Recognition of the 10 kDa chaperonin by an antibody Fv

The binder covered a patch of the 10 kDa chaperonin where a short helix bearing two tryptophans lay near two strand arginines, with acidic and hydrophobic loop residues around them.

Target sequence: MRHQLKPLFDRVVIKELEPDRVRHSGLVVPAGTNEPPPQHGIVLAVGPGIDWWQPAGVEMPVRPGDHVVFPASAGAWVEVDEERLLVCRVAELLGVLEEIQIGTTADAA

Starting Fv: VH: QITLKESGPTLVKPTQTLTLTCTVSGFSPNGVLDHWIRQPPGKALEWLGVIADDGKTGYNAAFMSRLTITKDNSKNQVVLTMNNMDPVDTATYYCARNEIFRGKIPYWGQGTLVTVSS VL: DIQMTQSPSSLSASVGDRVTITCKASQDVEDYLAWYQQKPGKAPKLLIYDAKKLQTGVPDRFSGSGYGTDFTFTISSLQPEDIATYFCQQLLSKPLTFGQGTKLEIK

Structure prediction before any mutation:
């Protein structure tokens, strides 16, 4: 039996990425800082928002599949079907990583 | 520095229309919600309504028949219009602003006293 | 509408005392609750949001707790500058509603 966690209001469900995936993406937290490193995850589900945010309608600023960065202190962890998932408020996210198209030059080799 | 400032203070007579202008400086009008909230003397704050940066509004049902909120993003101004004022509408009126998708309202004007009397 | 009811309505305490104020919502608001300080003639100042998160620039003697309908605001060691009215606000659904306030005085 499989379950899907549907977040309420302004919450999002995130699957945390392994540290190795963070390094393959090119994001590195400098060694020797006193602050917890930012963490990475993939958004699995997005809540419907809160009624007073958008008088005409609510569109959350992230969508399923987005690669997000969040502080170590964000949200609460819950286990669903033996997976550890993060449920946090969308305001706790630091940003969305987007792949961009960079022009290829034939002589850049 | 972020500053919100309501026009006034204002004296109006019963049945007249109140118009208040909130002028914001130091903060972009994009990606925000602007609120009008009032506080009758010695009483709890009452939320009147909200306007998004595209001009769409949400009102407290108790006031919506006589309440209009508009904004002019080029001037970073938010305007409250309230018809048919009554002495019970005497209050300090505040404008407030939050960034959309934030679950908090951290920016408030200093408030302006509106007195409704004959 | 969701009604917010505070207790006590007024409170007198000494510098250094622990002060506790409660707020009860008529419906479940989860953690969509804020606490404000308001001094006479001034706008409300946000202290706590999401029931327990401290707003930037607010001293850590202020704290909040609770979930659902019952919420607590605490000043761990009262300071002279904390004379004010404190009130809660639910931010789950419109109309946004506020508690009637608790007036805090120093003995």

Residues are numbered sequentially along each chain, not by an antibody scheme. Binder residues are marked heavy-chain or light-chain, and all others belong to the target. Every structure here was modelled, and every verdict on binding is a computed prediction rather than a measurement.

At the start, both chains met at Trp52, and heavy-chain CDR3 lay against Trp53 and Pro61. The light chain covered Phe9 and Ile50 and paired acidic side chains with Arg11 and Arg89.

Step 1. Heavy-chain G58N, in CDR2, was predicted to be harmless. The glycine had only grazed Pro55, whereas the asparagine hydrogen-bonded to the backbone of Asp51. The bond brought no advantage, perhaps because it merely replaced bonds to water, and the starting design was retained.

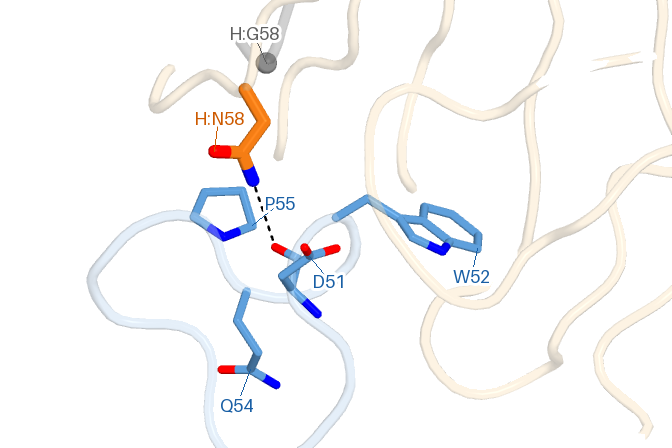
Heavy-chain G58N near target Asp51 and Pro55, with the old residue gray, the new one orange and target residues blue. These views use one predicted model apiece and draw its polar contacts as dashes; only those that persist from model to model count as bonds in the text.

Step 2. Light-chain D50Y+K53Y+L91D ranked lower than the starting design. In CDR2, salt bridges to Arg89 and Glu92 gave way to one tyrosine resting against Arg89 and Ala91 and another scarcely reaching Glu92. In CDR3, the aspartate kept neither the leucine's packing nor its backbone hydrogen bond with Trp52. Any of these losses could have contributed, and the set was dropped.

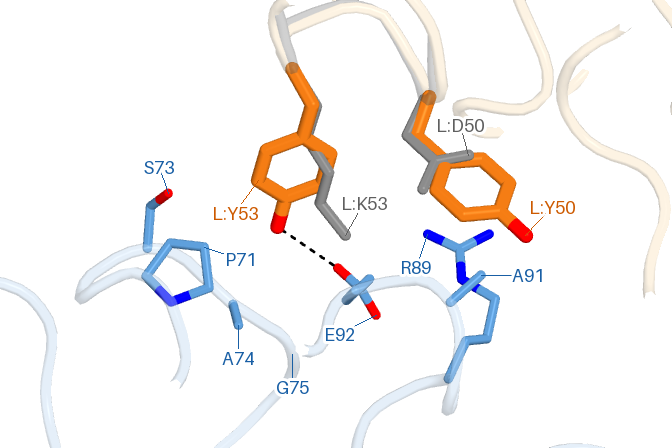
Light-chain D50Y+K53Y near target Arg89, Ala91 and Glu92, with the old binder laid onto the new pose.

Step 3. Light-chain L92Y, in CDR3, was predicted to be severely damaging. Both leucine and tyrosine lay against Phe9, and contacts even appeared elsewhere, so the contacts did not explain the fall. The leucine stayed.

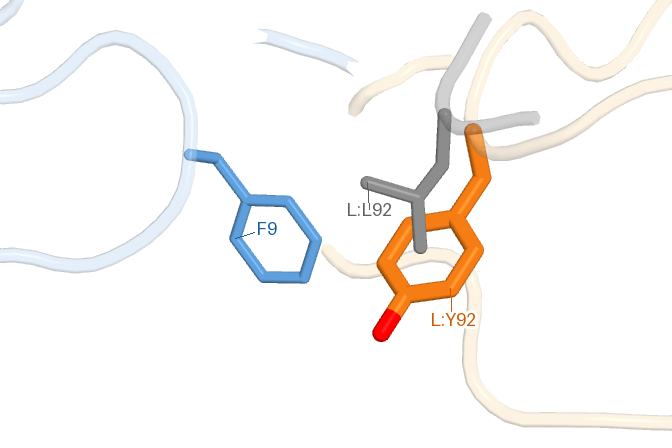
Light-chain L92Y beside target Phe9.

Step 4. Light-chain Y32Q, in CDR1, was predicted to be harmful. The tyrosine had nestled among Phe9, Asp10, Arg11, Ile50 and Arg89 and hydrogen-bonded to Asp10. Glutamine only brushed Ile50 and Arg89, suggesting that a slim, flexible amide could not fill the space of a broad ring. It was not adopted.

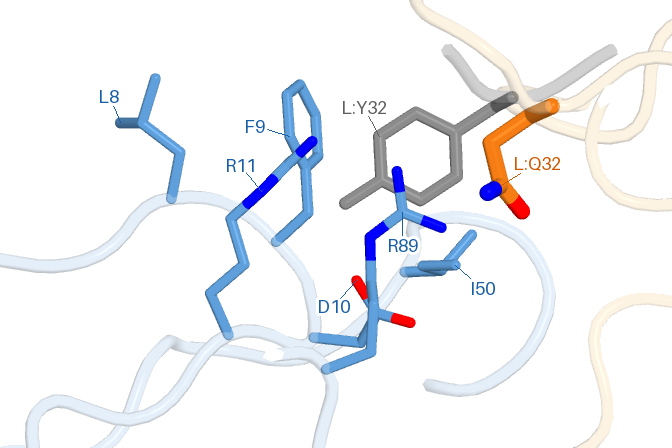
Light-chain Y32Q among target Phe9, Asp10, Arg11, Ile50 and Arg89.

Step 5. With heavy-chain G103V, in CDR3, the Fv ranked higher and became the best design so far. Glycine had just skimmed Arg89, while valine also came lightly against Asp10, Ile50, Trp52 and Trp53. Elsewhere, light-chain Lys94 settled against Pro55. The valine may have filled a gap or stiffened the loop, although such faint contacts left the cause uncertain.

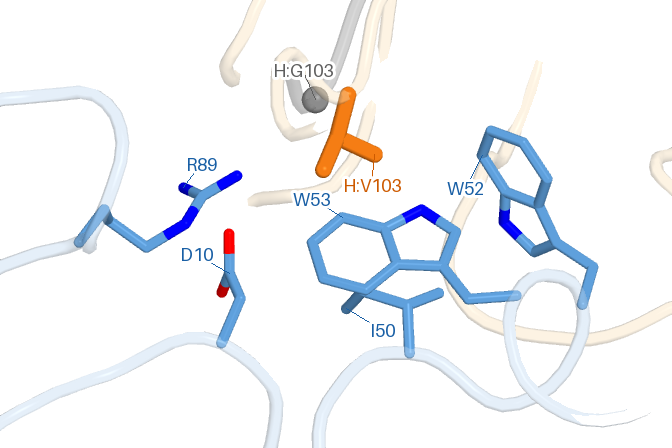
Heavy-chain G103V with target Asp10, Ile50, Trp52, Trp53 and Arg89.

Step 6. Light-chain E30S, in CDR1, was predicted to be tolerated. Serine gave up the glutamate's salt bridge to Arg11 and most of its contact with Phe9, but light-chain Tyr32 gained a hydrogen bond to Arg11, which may have compensated. With no net gain, the mutation was left behind.

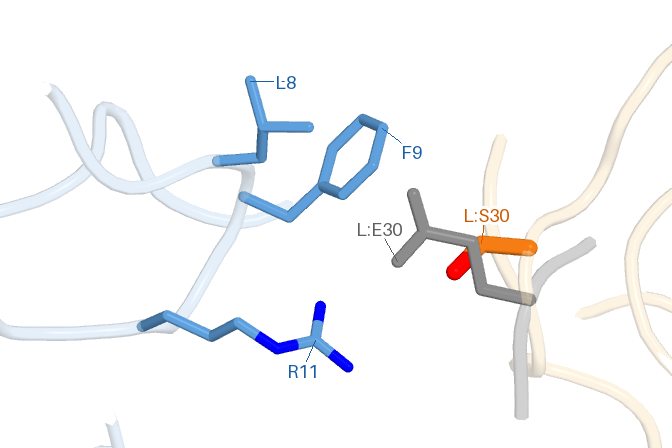
Light-chain E30S beside target Phe9 and Arg11.

Step 7. Light-chain D31Y+Y32V+L91W ranked far lower than the best design so far. The replaced CDR1 residues had supplied salt bridges to Arg11 and Arg89 and the ring that bonded to Asp10, while the CDR3 leucine had made a backbone hydrogen bond to Trp52. The variant could not be placed reliably on the target, so its new contacts were unknown and no single mutation could be blamed.

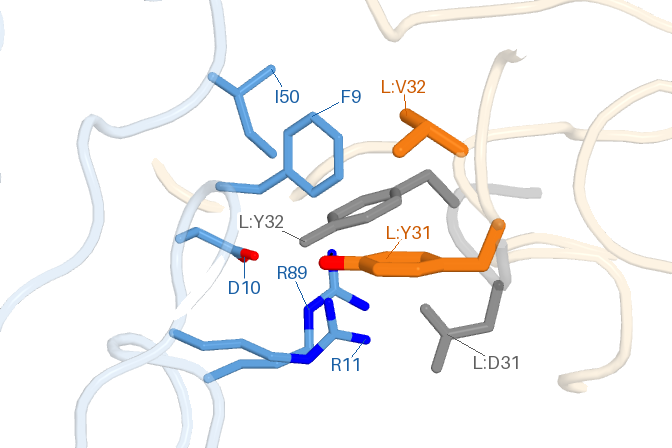
Light-chain D31Y+Y32V with target Asp10, Arg11 and Arg89.

Step 8. Light-chain Y32H was predicted to be damaging. Histidine kept the packing against Ile50 and Arg89 and hydrogen-bonded to the latter, but lost Phe9 and Asp10. Taken with the glutamine result, this suggested that the site favored the full reach of tyrosine's ring and hydroxyl, and tyrosine remained.

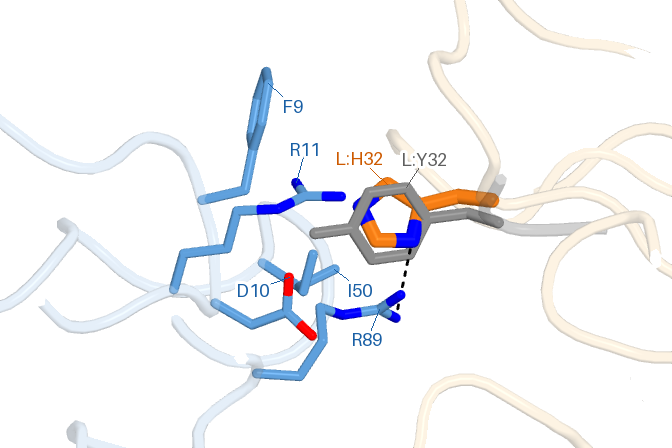
Light-chain Y32H among target Phe9, Asp10, Ile50 and Arg89.

Step 9. Light-chain L96Y, in CDR3, ranked lower and was discarded. Tyrosine kept the leucine's contact with Trp52 and added hydrogen bonds to Asp51 and the Trp52 backbone. The surroundings shifted, however: the heavy chain gained some contacts, while light-chain Leu91 lost its backbone bond to Trp52 and light-chain Lys94 left Pro55. Accommodating the ring may have cost more than its new bonds returned.

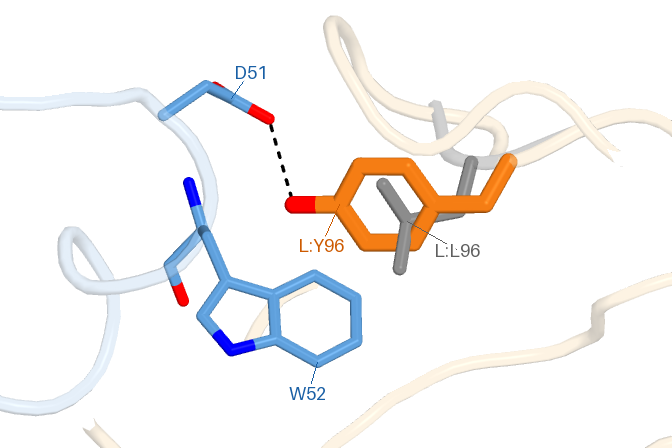
Light-chain L96Y beside target Asp51 and Trp52.

Step 10. Heavy-chain K56G with light-chain E30D+S93K was predicted to be advantageous, and all three were carried forward in the best design so far. In heavy-chain CDR2, glycine largely gave up the lysine's contact with Ala56. Light-chain Asp30 preserved the glutamate's contacts with Phe9 and Arg11, and light-chain Lys93 leaned on Asp51, which serine had hardly reached. In addition, light-chain Lys94 formed a salt bridge with Asp51, and heavy-chain Val50 met Trp52. More positive charge near Asp51 plausibly helped, but no mutation was tested alone.

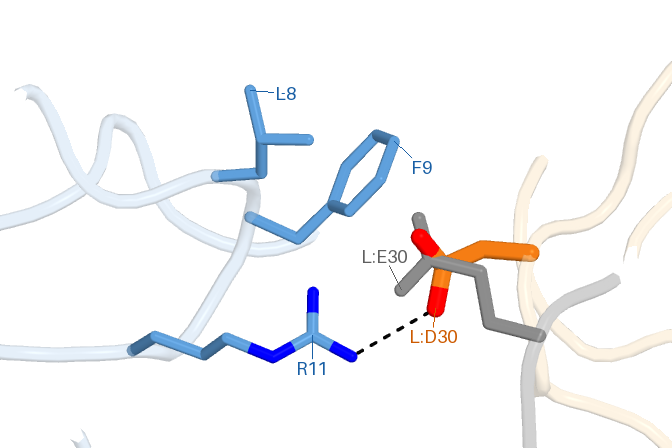
Light-chain E30D beside target Phe9 and Arg11.

Step 11. Heavy-chain V50I, in CDR2, left the ranking about unchanged. Isoleucine held the valine's contact with Trp52 and extended to Ala56. There seemed to be room for an extra carbon but no reward for it, so valine stayed.

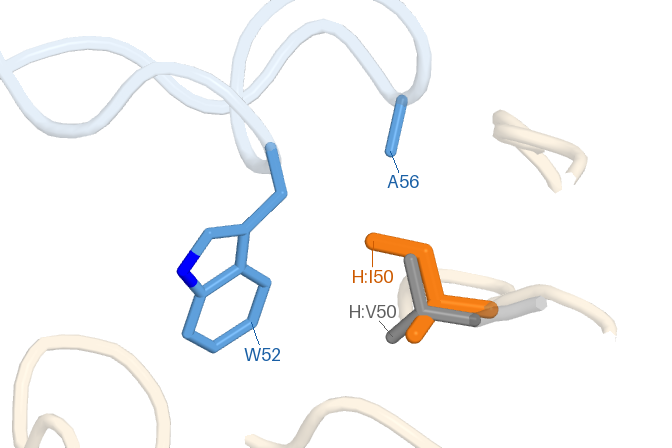
Heavy-chain V50I beside target Trp52 and Ala56.

Step 12. Heavy-chain G56I with light-chain K94L+L96F was predicted to be very harmful. The isoleucine made fuller contact with Ala56 than glycine had. Light-chain Leu94 kept the backbone hydrogen bond to Asp51 but lost the lysine's salt bridge and its contact with Trp52. Light-chain Phe96 touched Asp51 as well as Trp52, while light-chain Leu91 lost its backbone bond, as in step 9. The missing charge and the added ring were both plausible causes, and the set was rejected.

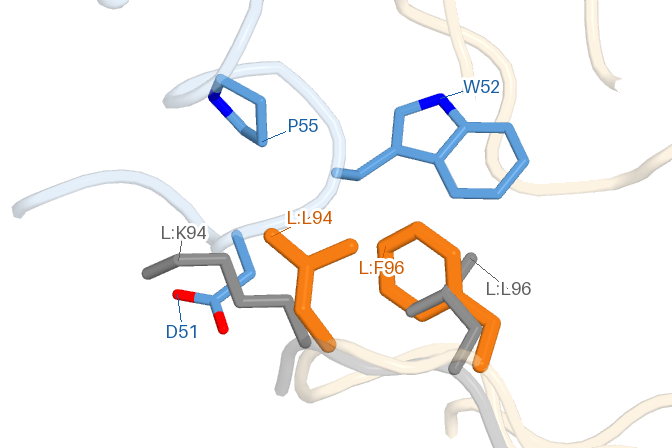
Light-chain K94L+L96F with target Asp51, Trp52 and Pro55.

Step 13. Heavy-chain T57V, in CDR2, was predicted to be harmless. Threonine and the similarly shaped valine both sat at the fringe of Pro55 and Ala56, where the hydroxyl apparently mattered little. The best design so far was unchanged.

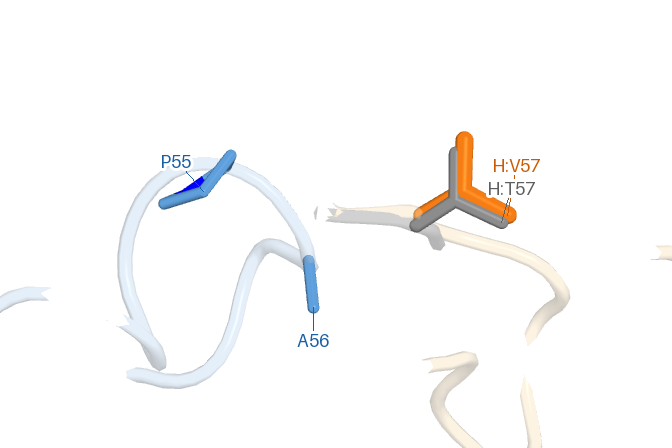
Heavy-chain T57V near target Pro55 and Ala56.

Step 14. Combining heavy-chain H35A with light-chain D30E+L92Q gave a design that ranked far lower. Alanine removed the CDR1 histidine's contact with Trp52, and glutamine set a polar amide against Phe9 in place of leucine. The restored glutamate kept its contacts with Phe9 and Arg11 and had served in earlier designs, making the other two mutations likelier, though unproven, causes. None was kept.

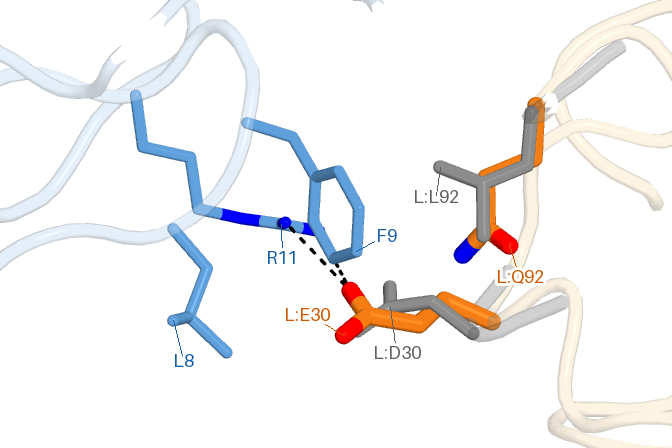
Light-chain D30E+L92Q beside target Phe9 and Arg11.

Step 15. Heavy-chain V50L+N98E with light-chain L96F was predicted to be highly damaging. The original valine and leucine had rested on Trp52, with the CDR3 asparagine at its edge. No trustworthy model of the new complex emerged, so crowding or an ill-placed charge beside the tryptophan remained conjecture. The set was abandoned.

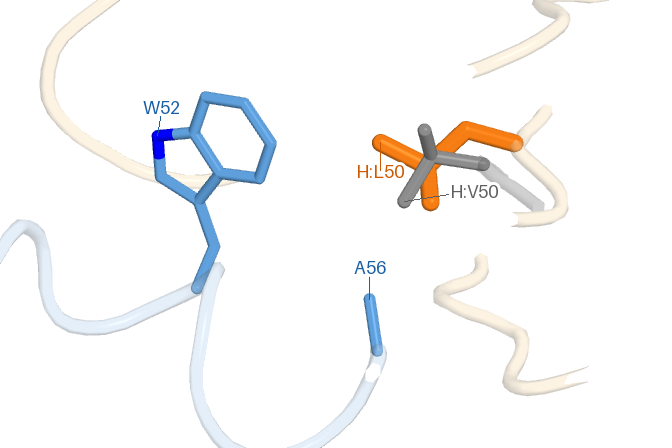
Heavy-chain V50L with target Trp52 and Ala56.

Step 16. Heavy-chain F101V, in CDR3, ranked lower than the best design so far. Phenylalanine had spanned Trp53, Val58 and Pro61. Valine no longer reached Val58, and other binder residues lost contacts with Trp52, Pro55 and Ala91. The smaller side chain probably covered too little of this hydrophobic patch.

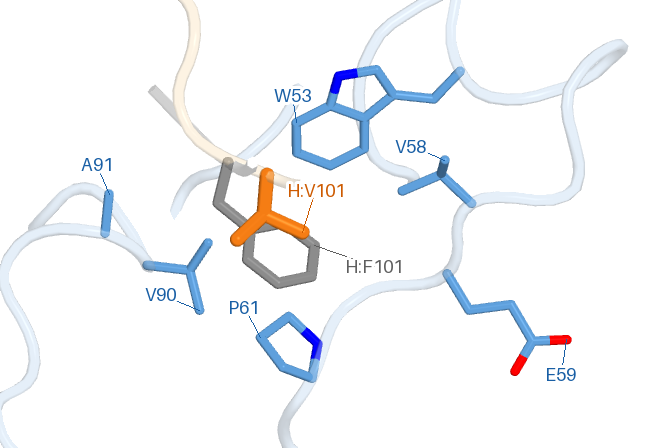
Heavy-chain F101V among target Trp53, Val58 and Pro61.

The best design overall was that of step 10, carrying heavy-chain K56G+G103V and light-chain E30D+S93K. It ranked far higher than the start, and its interface, in which heavy-chain Val103 rested against Ile50, was predicted with confidence.

Final Fv: VH: QITLKESGPTLVKPTQTLTLTCTVSGFSPNGVLDHWIRQPPGKALEWLGVIADDGGTGYNAAFMSRLTITKDNSKNQVVLTMNNMDPVDTATYYCARNEIFRVKIPYWGQGTLVTVSS VL: DIQMTQSPSSLSASVGDRVTITCKASQDVDDYLAWYQQKPGKAPKLLIYDAKKLQTGVPDRFSGSGYGTDFTFTISSLQPEDIATYFCQQLLKKPLTFGQGTKLEIK

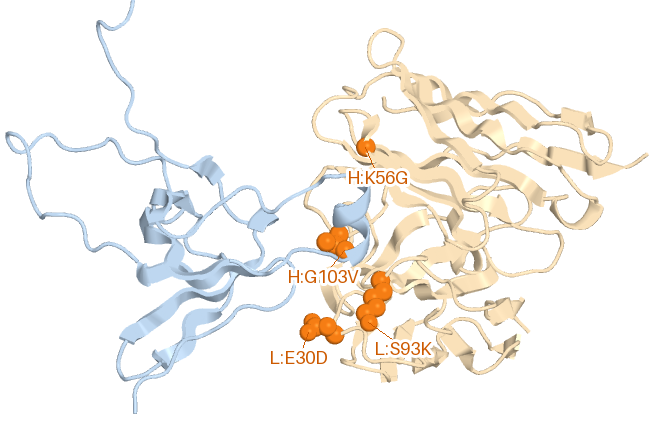
The whole final complex, with the target pale blue, the binder pale orange and side chains that differ from the start as orange spheres.

The predictions favored a binder that covered the target's hydrophobic patches with well-fitted side chains: tyrosine at light-chain 32 between Asp10 and Ile50, leucine at light-chain 92 on Phe9, a large aromatic ring at heavy-chain 101 over Trp53, and valine rather than glycine at heavy-chain 103. Around Trp52 they favored leucine at light-chain 96 and either valine or isoleucine at heavy-chain 50. Heavy-chain His35, light-chain Leu91, the acids at light-chain 31 and 50 facing the arginines, and the lysines at light-chain 93 and 94 facing Asp51 also appeared worth keeping, though only on evidence from combined mutations. Light-chain 30 and heavy-chain 57 and 58 tolerated the single mutations tried. The predictions argued against shrinking the rings at light-chain 32 or heavy-chain 101, placing tyrosine at light-chain 92 or 96, and assuming that an added hydrogen bond meant a better design.